# Nanobody substitutions against a VWFA domain-containing protein

The target is a VWFA domain-containing protein, or possibly one domain of it: MDLLVVVDGVTDYGAWRKVFDEDEGERAKFADSMEAGPLDNDKVAIVAYGVDMEAMGAFMGTPEFAERTSSIQTGVNLYNLEALSQ

The starting binder is a nanobody: EVQLLESGGGEVQPGGSLRLSCAASGFEFRISEMSWYRQAPGKQREWVSTIAFFGRTYYAESVKGRFTISRDNAKNTLYLQMSSLRAEDTAVYYCAKAEYNNLYGPPPEIEYWGQGTLVTVKP

Backbone model:
Amino acid sequence: MDLLVVVDGVTDYGAWRKVFDEDEGERAKFADSMEAGPLDNDKVAIVAYGVDMEAMGAFMGTPEFAERTSSIQTGVNLYNLEALSQ
Amino acid sequence: EVQLLESGGGEVQPGGSLRLSCAASGFEFRISEMSWYRQAPGKQREWVSTIAFFGRTYYAESVKGRFTISRDNAKNTLYLQMSSLRAEDTAVYYCAKAEYNNLYGPPPEIEYWGQGTLVTVKP
Repeated sequence: MDLLVVVDGVTDYGAWRKVFDEDEGERAKFADSMEAGPLDNDKVAIVAYGVDMEAMGAFMGTPEFAERTSSIQTGVNLYNLEALSQ
Repeated sequence: EVQLLESGGGEVQPGGSLRLSCAASGFEFRISEMSWYRQAPGKQREWVSTIAFFGRTYYAESVKGRFTISRDNAKNTLYLQMSSLRAEDTAVYYCAKAEYNNLYGPPPEIEYWGQGTLVTVKP
């Protein structure tokens, strides 16, 4: 599944990016690629391709993930990506 | 169009059990944070339980240990298993879709509501 993820409450992008980069090995287990960048209003956009939704949910559902991320973000909105026709 | 259709309500004796279902359509269910709310006669609608898209569950203190929220993403269905029911659990129960996924706390603003299913616990 291909996703746009909009992360809310990112008041310190550098701190957020450090945690994101540290998780690269784990993200590679459930997605083909992920790229992230800051947006206005304390948000981050993540463009993710080839996501295994069950595996991503298992990773994000751990107490360890919540402990590492609760001070650097507040929530997410997820959207399906679908390519427009060629 | 988004639809949330609750079912499974009815009358039950104190200490009894019921399982509520909510059939969801018109949105990507598997990435949505889903909740149950209830409204007793003469009271404000109150939060009961939430399940994140990744499966973490949260409960109001009044229902902890008695109610279990679950989801079946293959069937686009949200469930509430209610056990050890009490008179104060009598209410209309609503399925709700959150606006976004809150990873750390109480449910965010609700984007869509179902029409409700009545649960009556007899005295």

The site on the target has a helical part, including Met60, Gly61, Ala66 and Thr69, and a strand running from Thr74 to Asn80. At the start, the nanobody's CDR2 loop lies against the helical part, CDR3 meets both parts, and CDR1 touches target Leu78. Numbering is sequential along each chain and follows no antibody scheme.

All structures and outcomes here are computed predictions, not lab measurements. Each step makes one substitution in the baseline, meaning the best nanobody so far.

1. Should we expect leucine in place of Arg30 to boost binding? No, predicted binding stays about the same. The CDR1 arginine only grazes target Met53, whereas leucine rests against it. Pairing two nonpolar side chains is reasonable chemistry, but it brings no clear benefit here, so the baseline keeps arginine.

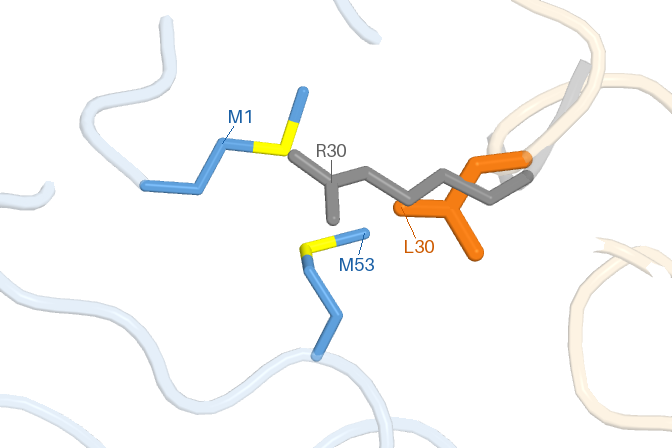
Leucine (orange) in place of Arg30 (gray), with target Met1 and Met53 (blue). In every panel, a dashed line is a polar contact in that particular model; some don't hold up in repeat predictions, and the text doesn't count them.

2. Is binding up, down or flat with aspartate in place of Glu111? Up, in the prediction. This CDR3 side chain gets shorter and keeps its charge, and neither version holds a contact with the target. Elsewhere, binder Ile31 gains contact with target Met1, binder Glu99 forms a backbone hydrogen bond to target Asn77, and binder Tyr100 trades its packing against Asn77 for a hydrogen bond to target Asp8. The benefit may be indirect, through how the loop settles. This design becomes the baseline.

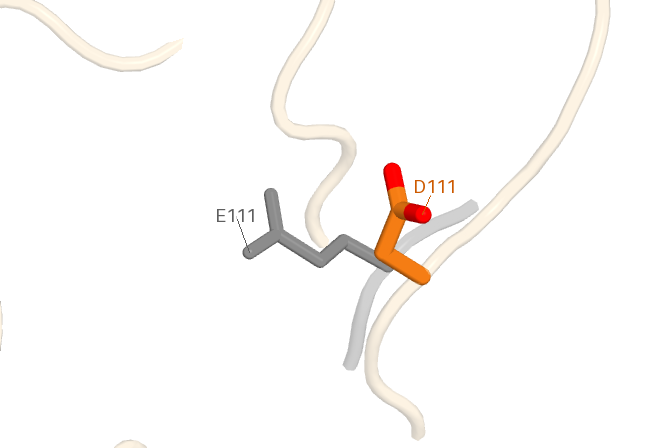
Aspartate in place of Glu111, with no target residue near enough to draw.

3. In brief, how does alanine in place of Arg56 affect binding? It has no notable predicted effect. In CDR2, arginine lies against target Gly61 and hydrogen-bonds to the backbone of Gly61 and Thr62, while alanine makes no lasting contact. Those bonds may be worth little because water can satisfy the same groups. The baseline is unchanged.

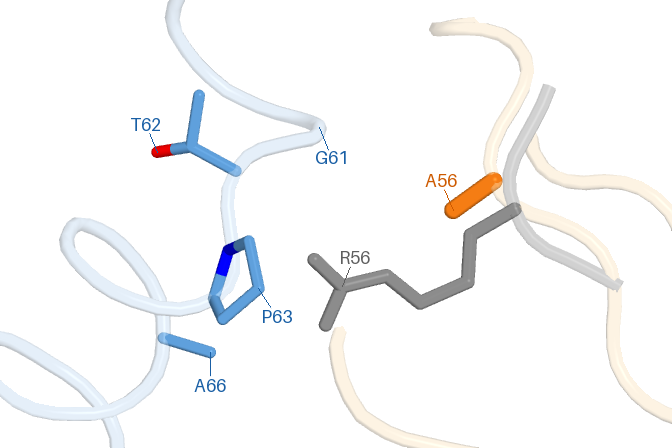
Alanine in place of Arg56, with target Gly61, Thr62, Pro63 and Ala66.

4. What does histidine in place of Leu103 do to the interaction with the target? It loosens the modelled interaction. The CDR3 leucine sits against target Gly75 and Val76, and its backbone hydrogen-bonds to that of target Thr74. The histidine design cannot be placed reliably, so its contacts are unknown. A polar ring plausibly suits this stretch of strand less well than a nonpolar branch. Leucine stays.

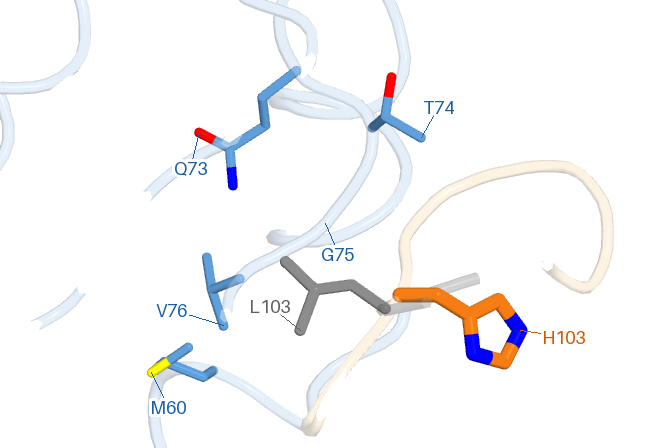
Histidine in place of Leu103, with target Met60 and Gln73 through Val76.

5. Is leucine in place of Phe53 likely to boost binding? No, expect a large decline. This CDR2 phenylalanine presses against target Met60 and Leu78, spanning helix and strand, and the leucine design yields no trustworthy binding geometry. Both side chains are hydrophobic, which suggests that the ring's size and flat shape matter too. The baseline keeps phenylalanine.

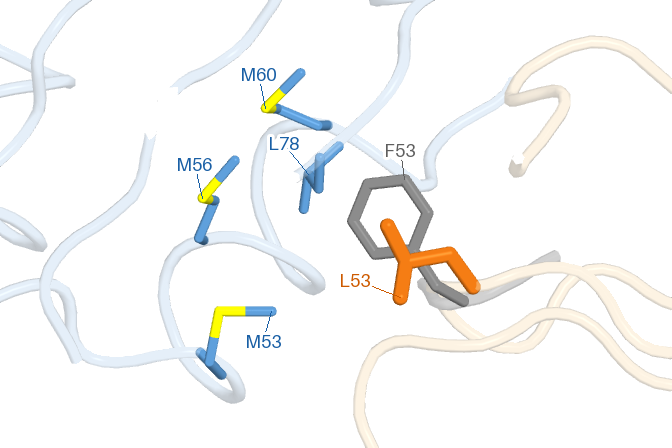
Leucine in place of Phe53, with target Met53, Met56, Met60 and Leu78.

6. Does binding go up, go down or stay flat with glycine in place of Tyr100? Predicted binding goes down. The CDR3 tyrosine lies against target Asp8 and Gly75 and hydrogen-bonds to target Asp8, Thr74 and the Gly75 backbone. Glycine only brushes target Val76 and Asn77. Binder Glu28 and Ile31 also lose target Met1, and binder Tyr104 loses its bond to the target's Thr69 backbone. Lost contacts and a floppier loop may both contribute. The substitution is dropped.

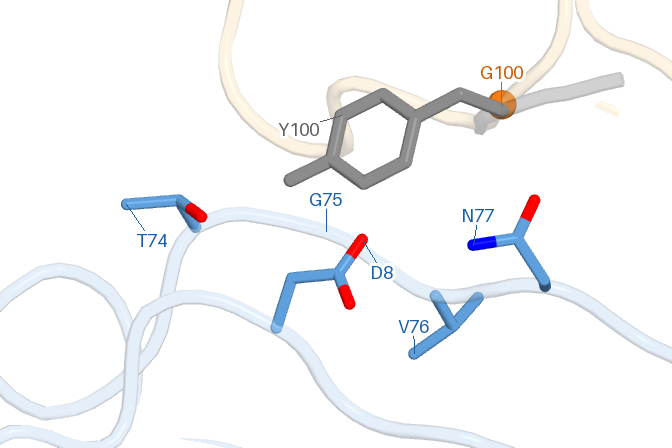
Glycine in place of Tyr100, with target Asp8 and Thr74 through Asn77.

7. In short, what does arginine in place of Tyr104 mean for binding? It severely impairs predicted binding. This CDR3 tyrosine nestles among target Ala66, Thr69, Ser70, Gln73 and Thr74, hydrogen-bonding to Gln73 and to both the side chain and backbone of Thr69. With arginine, no dependable placement emerges. A flexible, charged chain is probably a poor match for an uncharged niche that accommodates a ring. Tyrosine stays.

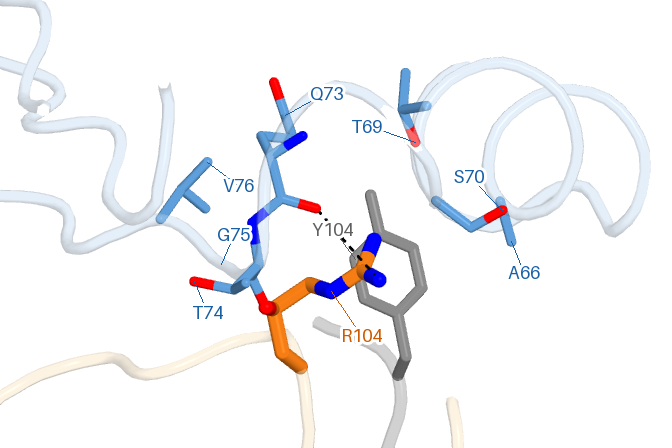
Arginine in place of Tyr104, with target residues including Ala66, Thr69, Ser70 and Gln73.

8. What happens to the interaction with leucine in place of Tyr100? It is predicted to loosen. Leucine only skims target Asp8 and Asn77, and its side chain cannot supply tyrosine's hydrogen bonds. Binder Ile31 loses target Met1, while binder Glu99 and Leu103 lose their backbone bonds to the target strand. Nonpolar bulk alone seems insufficient beside an aspartate, and the baseline stands.

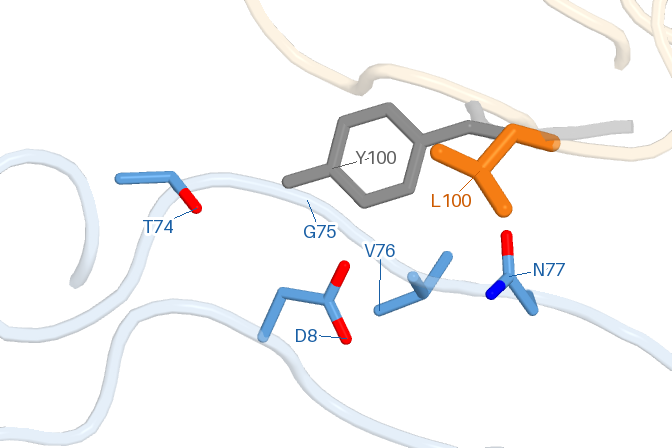
Leucine in place of Tyr100, with target Asp8 and Thr74 through Asn77.

9. Should we expect glutamine in place of Asn101 to strengthen binding? Yes, a boost is predicted. Both CDR3 residues pair backbone to backbone with target Val76, but the longer glutamine gives up asparagine's additional hydrogen bond and packing there. Binder Leu103 loses its backbone bond to target Thr74, while binder Phe53 gains contact with target Met53. That new packing may help, though the contacts do not clearly explain the gain. Glutamine joins the baseline.

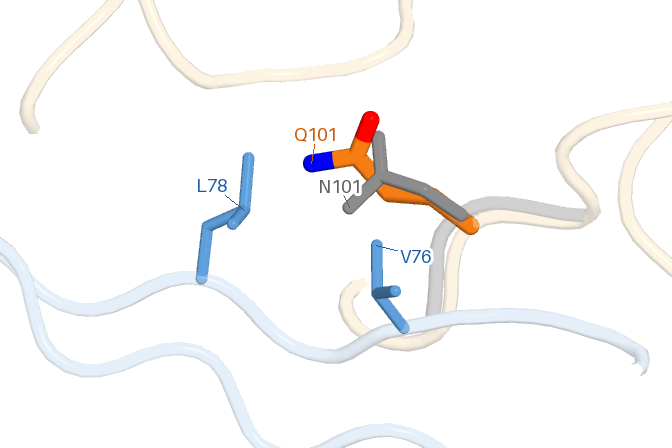
Glutamine in place of Asn101, with target Val76 and Leu78.

10. Up, down or flat: where does binding go with tryptophan in place of Arg30? Down, as modelled. Arginine now touches target Met1, and tryptophan reaches both Met1 and Met53 of the target. Binder Phe53 and Leu103 gain contacts too. However, binder Glu28 and Ile31 lose target Met1, and Ile31 also loses target Leu78. The bulky ring may displace its CDR1 neighbours at a net cost, so arginine remains.

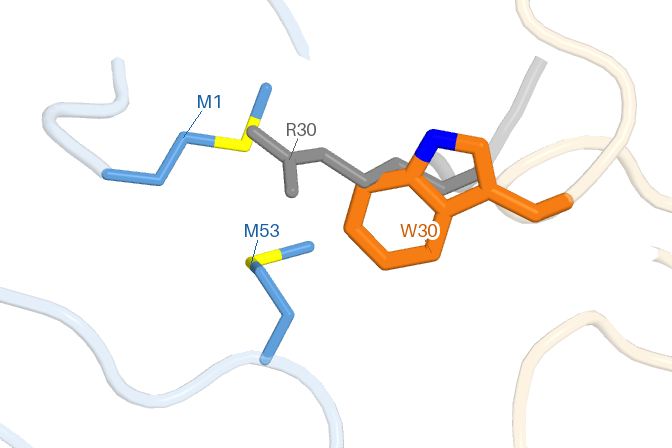
Tryptophan in place of Arg30, with target Met1 and Met53.

11. Briefly, how does lysine in place of Arg30 affect binding? Essentially no effect is predicted. Lysine leans on target Met1 just as arginine does. Both are long and positively charged, and either one's hydrocarbon stem can presumably serve against methionine. The baseline does not change.

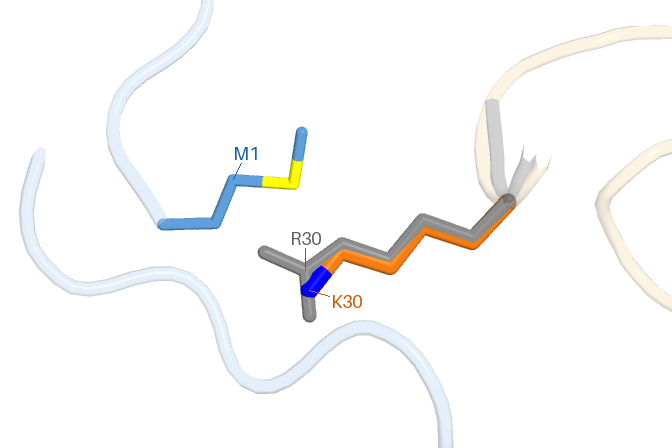
Lysine in place of Arg30, with target Met1.

12. What does aspartate in place of Glu28 do to the interaction? It tightens the computed interaction. The CDR1 glutamate rests against target Met1, whereas aspartate hydrogen-bonds to target Asn80 on the strand. The charge is the same, so the shorter chain may simply position its carboxylate better for a polar partner. Aspartate is carried forward.

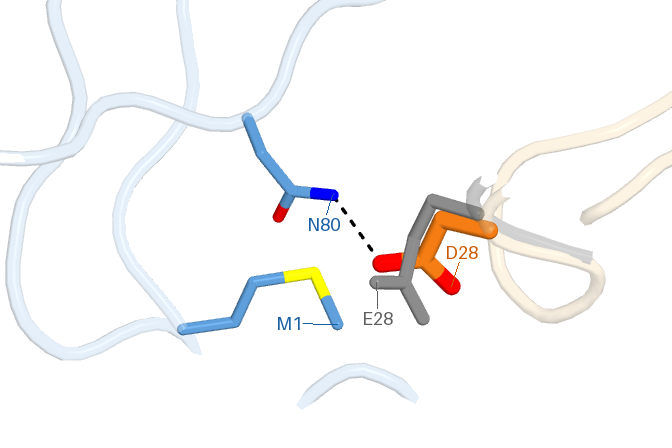
Aspartate in place of Glu28, with target Met1 and Asn80.

13. Should glutamine in place of Arg56 boost binding? No, expect little or no change. Arginine's hydrogen bonds to the target backbone at Gly61 and Thr62 give way to a faint touch on Gly61, and binder Tyr104 loses its packing against target Thr69. As with alanine, the arginine's bonds appear dispensable. The baseline stays as it is.

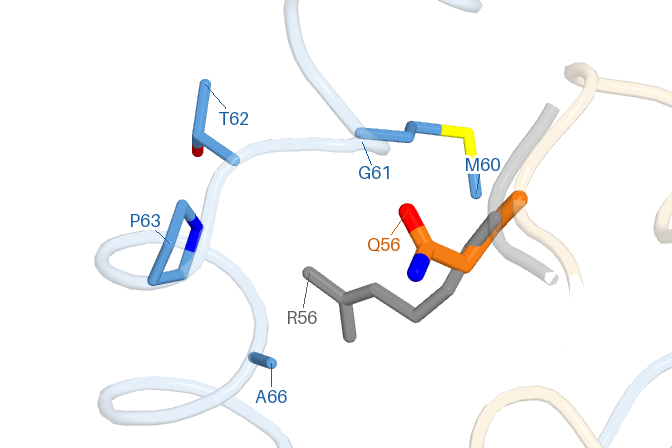
Glutamine in place of Arg56, with target Met60 through Pro63 and Ala66.

14. Is binding up, down or flat with alanine in place of Glu33? It is predicted to go up. Neither residue at this CDR1 position keeps contact with the target, and the contact that appears is elsewhere, between binder Leu103 and target Gln73. Removing a charged side chain may help the loops settle, but the contacts leave the cause open. Alanine enters the baseline.

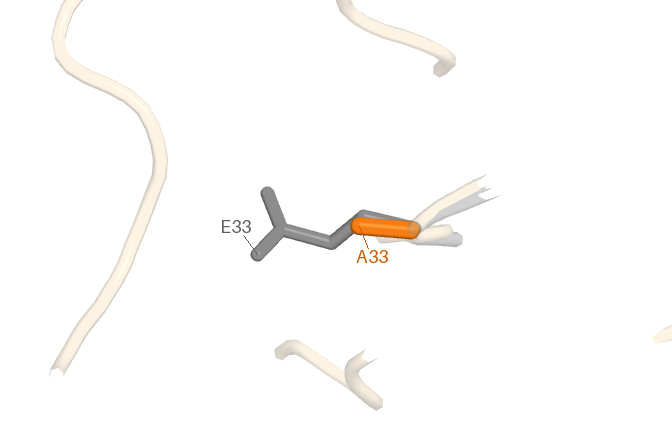
Alanine in place of Glu33, with no target residue near enough to draw.

15. In brief, what does leucine in place of Phe53 do to binding on this newer baseline? It greatly impairs predicted binding. Phenylalanine now spans target Met53, Met60 and Leu78, of which leucine reaches only Leu78. Binder Phe54 trades target Gly61 for Met56, binder Ile31 loses target Tyr79, and binder Leu103 loses target Gln73. As in step 5, leucine seems too small to cover this hydrophobic patch. Phenylalanine stays.

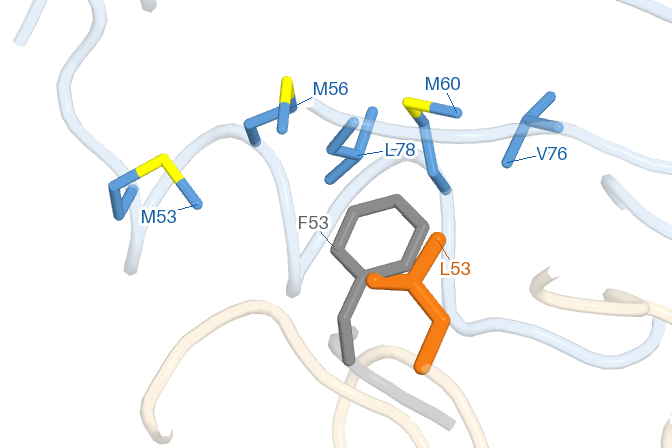
Leucine in place of Phe53, with target Met53, Met56, Met60, Val76 and Leu78.

16. What does serine in place of Tyr104 do to the interaction? It sharply loosens the modelled interaction. Serine retains a hydroxyl but none of tyrosine's lasting contacts, including the hydrogen bonds to target Thr69 and Gln73. Taken with the arginine result, this suggests that the niche needs a ring to fill it and hold the hydroxyl within reach of its partners. The baseline keeps tyrosine.

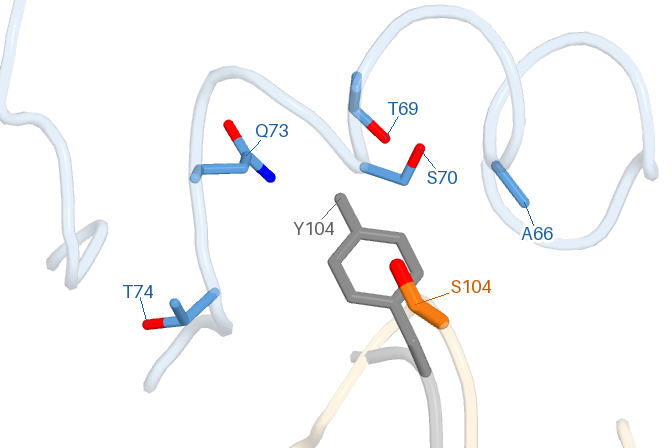
Serine in place of Tyr104, with target Ala66, Thr69, Ser70, Gln73 and Thr74.

17. Should we expect arginine in place of Tyr100 to boost binding? No, a decline is predicted. Arginine lies against target Asp8 and forms a salt bridge with it, but lacks tyrosine's packing and backbone hydrogen bond at target Gly75. Like glycine and leucine, it fails to engage Asp8 and the strand together, which may be what this position needs. The substitution is not kept.

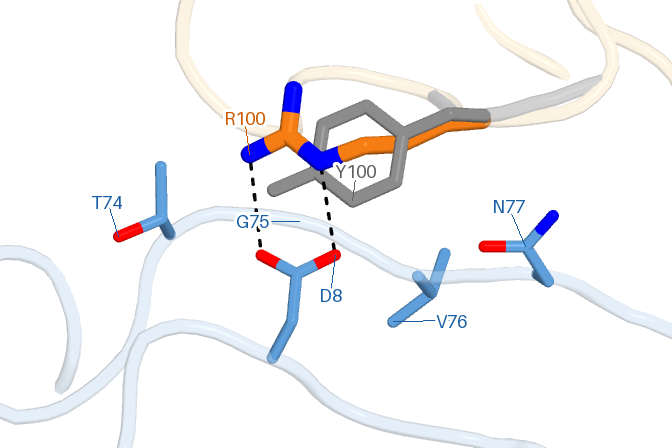
Arginine in place of Tyr100, with target Asp8 and Thr74 through Asn77.

The best design is the baseline from step 14: EVQLLESGGGEVQPGGSLRLSCAASGFDFRISAMSWYRQAPGKQREWVSTIAFFGRTYYAESVKGRFTISRDNAKNTLYLQMSSLRAEDTAVYYCAKAEYQNLYGPPPEIDYWGQGTLVTVKP

It carries aspartate in place of both Glu28 and Glu111, alanine in place of Glu33, and glutamine in place of Asn101. Its predicted binding is far better than the starting nanobody's, though confidence in the modelled interface is only moderate.

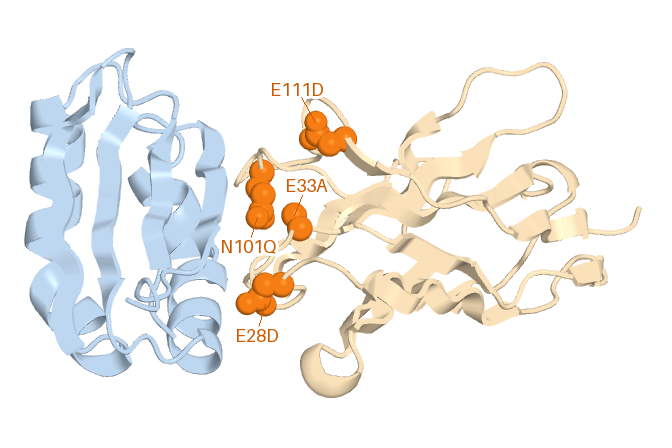
The final complex, with the target in pale blue, the binder in pale orange and the substituted side chains as orange spheres.

For this target, the predictions favor an interface built on aromatic side chains. Binder Phe53 covers the hydrophobic patch of target Met53, Met60 and Leu78, and binder Tyr104 fills the niche around target Thr69 and Gln73. The replacements tried at these two positions cost the most. Next come binder Tyr100, which links target Asp8 to the strand, and nonpolar Leu103, which lies along that strand.

Around this core, the predictions favor modest changes to the binder: a short acid at 28 facing target Asn80, glutamine at 101 with its backbone paired to target Val76, and alanine at 33 and aspartate at 111, which probably act indirectly. Binder position 56 tolerates alanine or glutamine, and position 30 accepts leucine or lysine but fares worse with bulky tryptophan. The predictions argue against histidine at 103, and against trading the rings at 53, 100 or 104 for smaller or charged side chains, even when a salt bridge is on offer.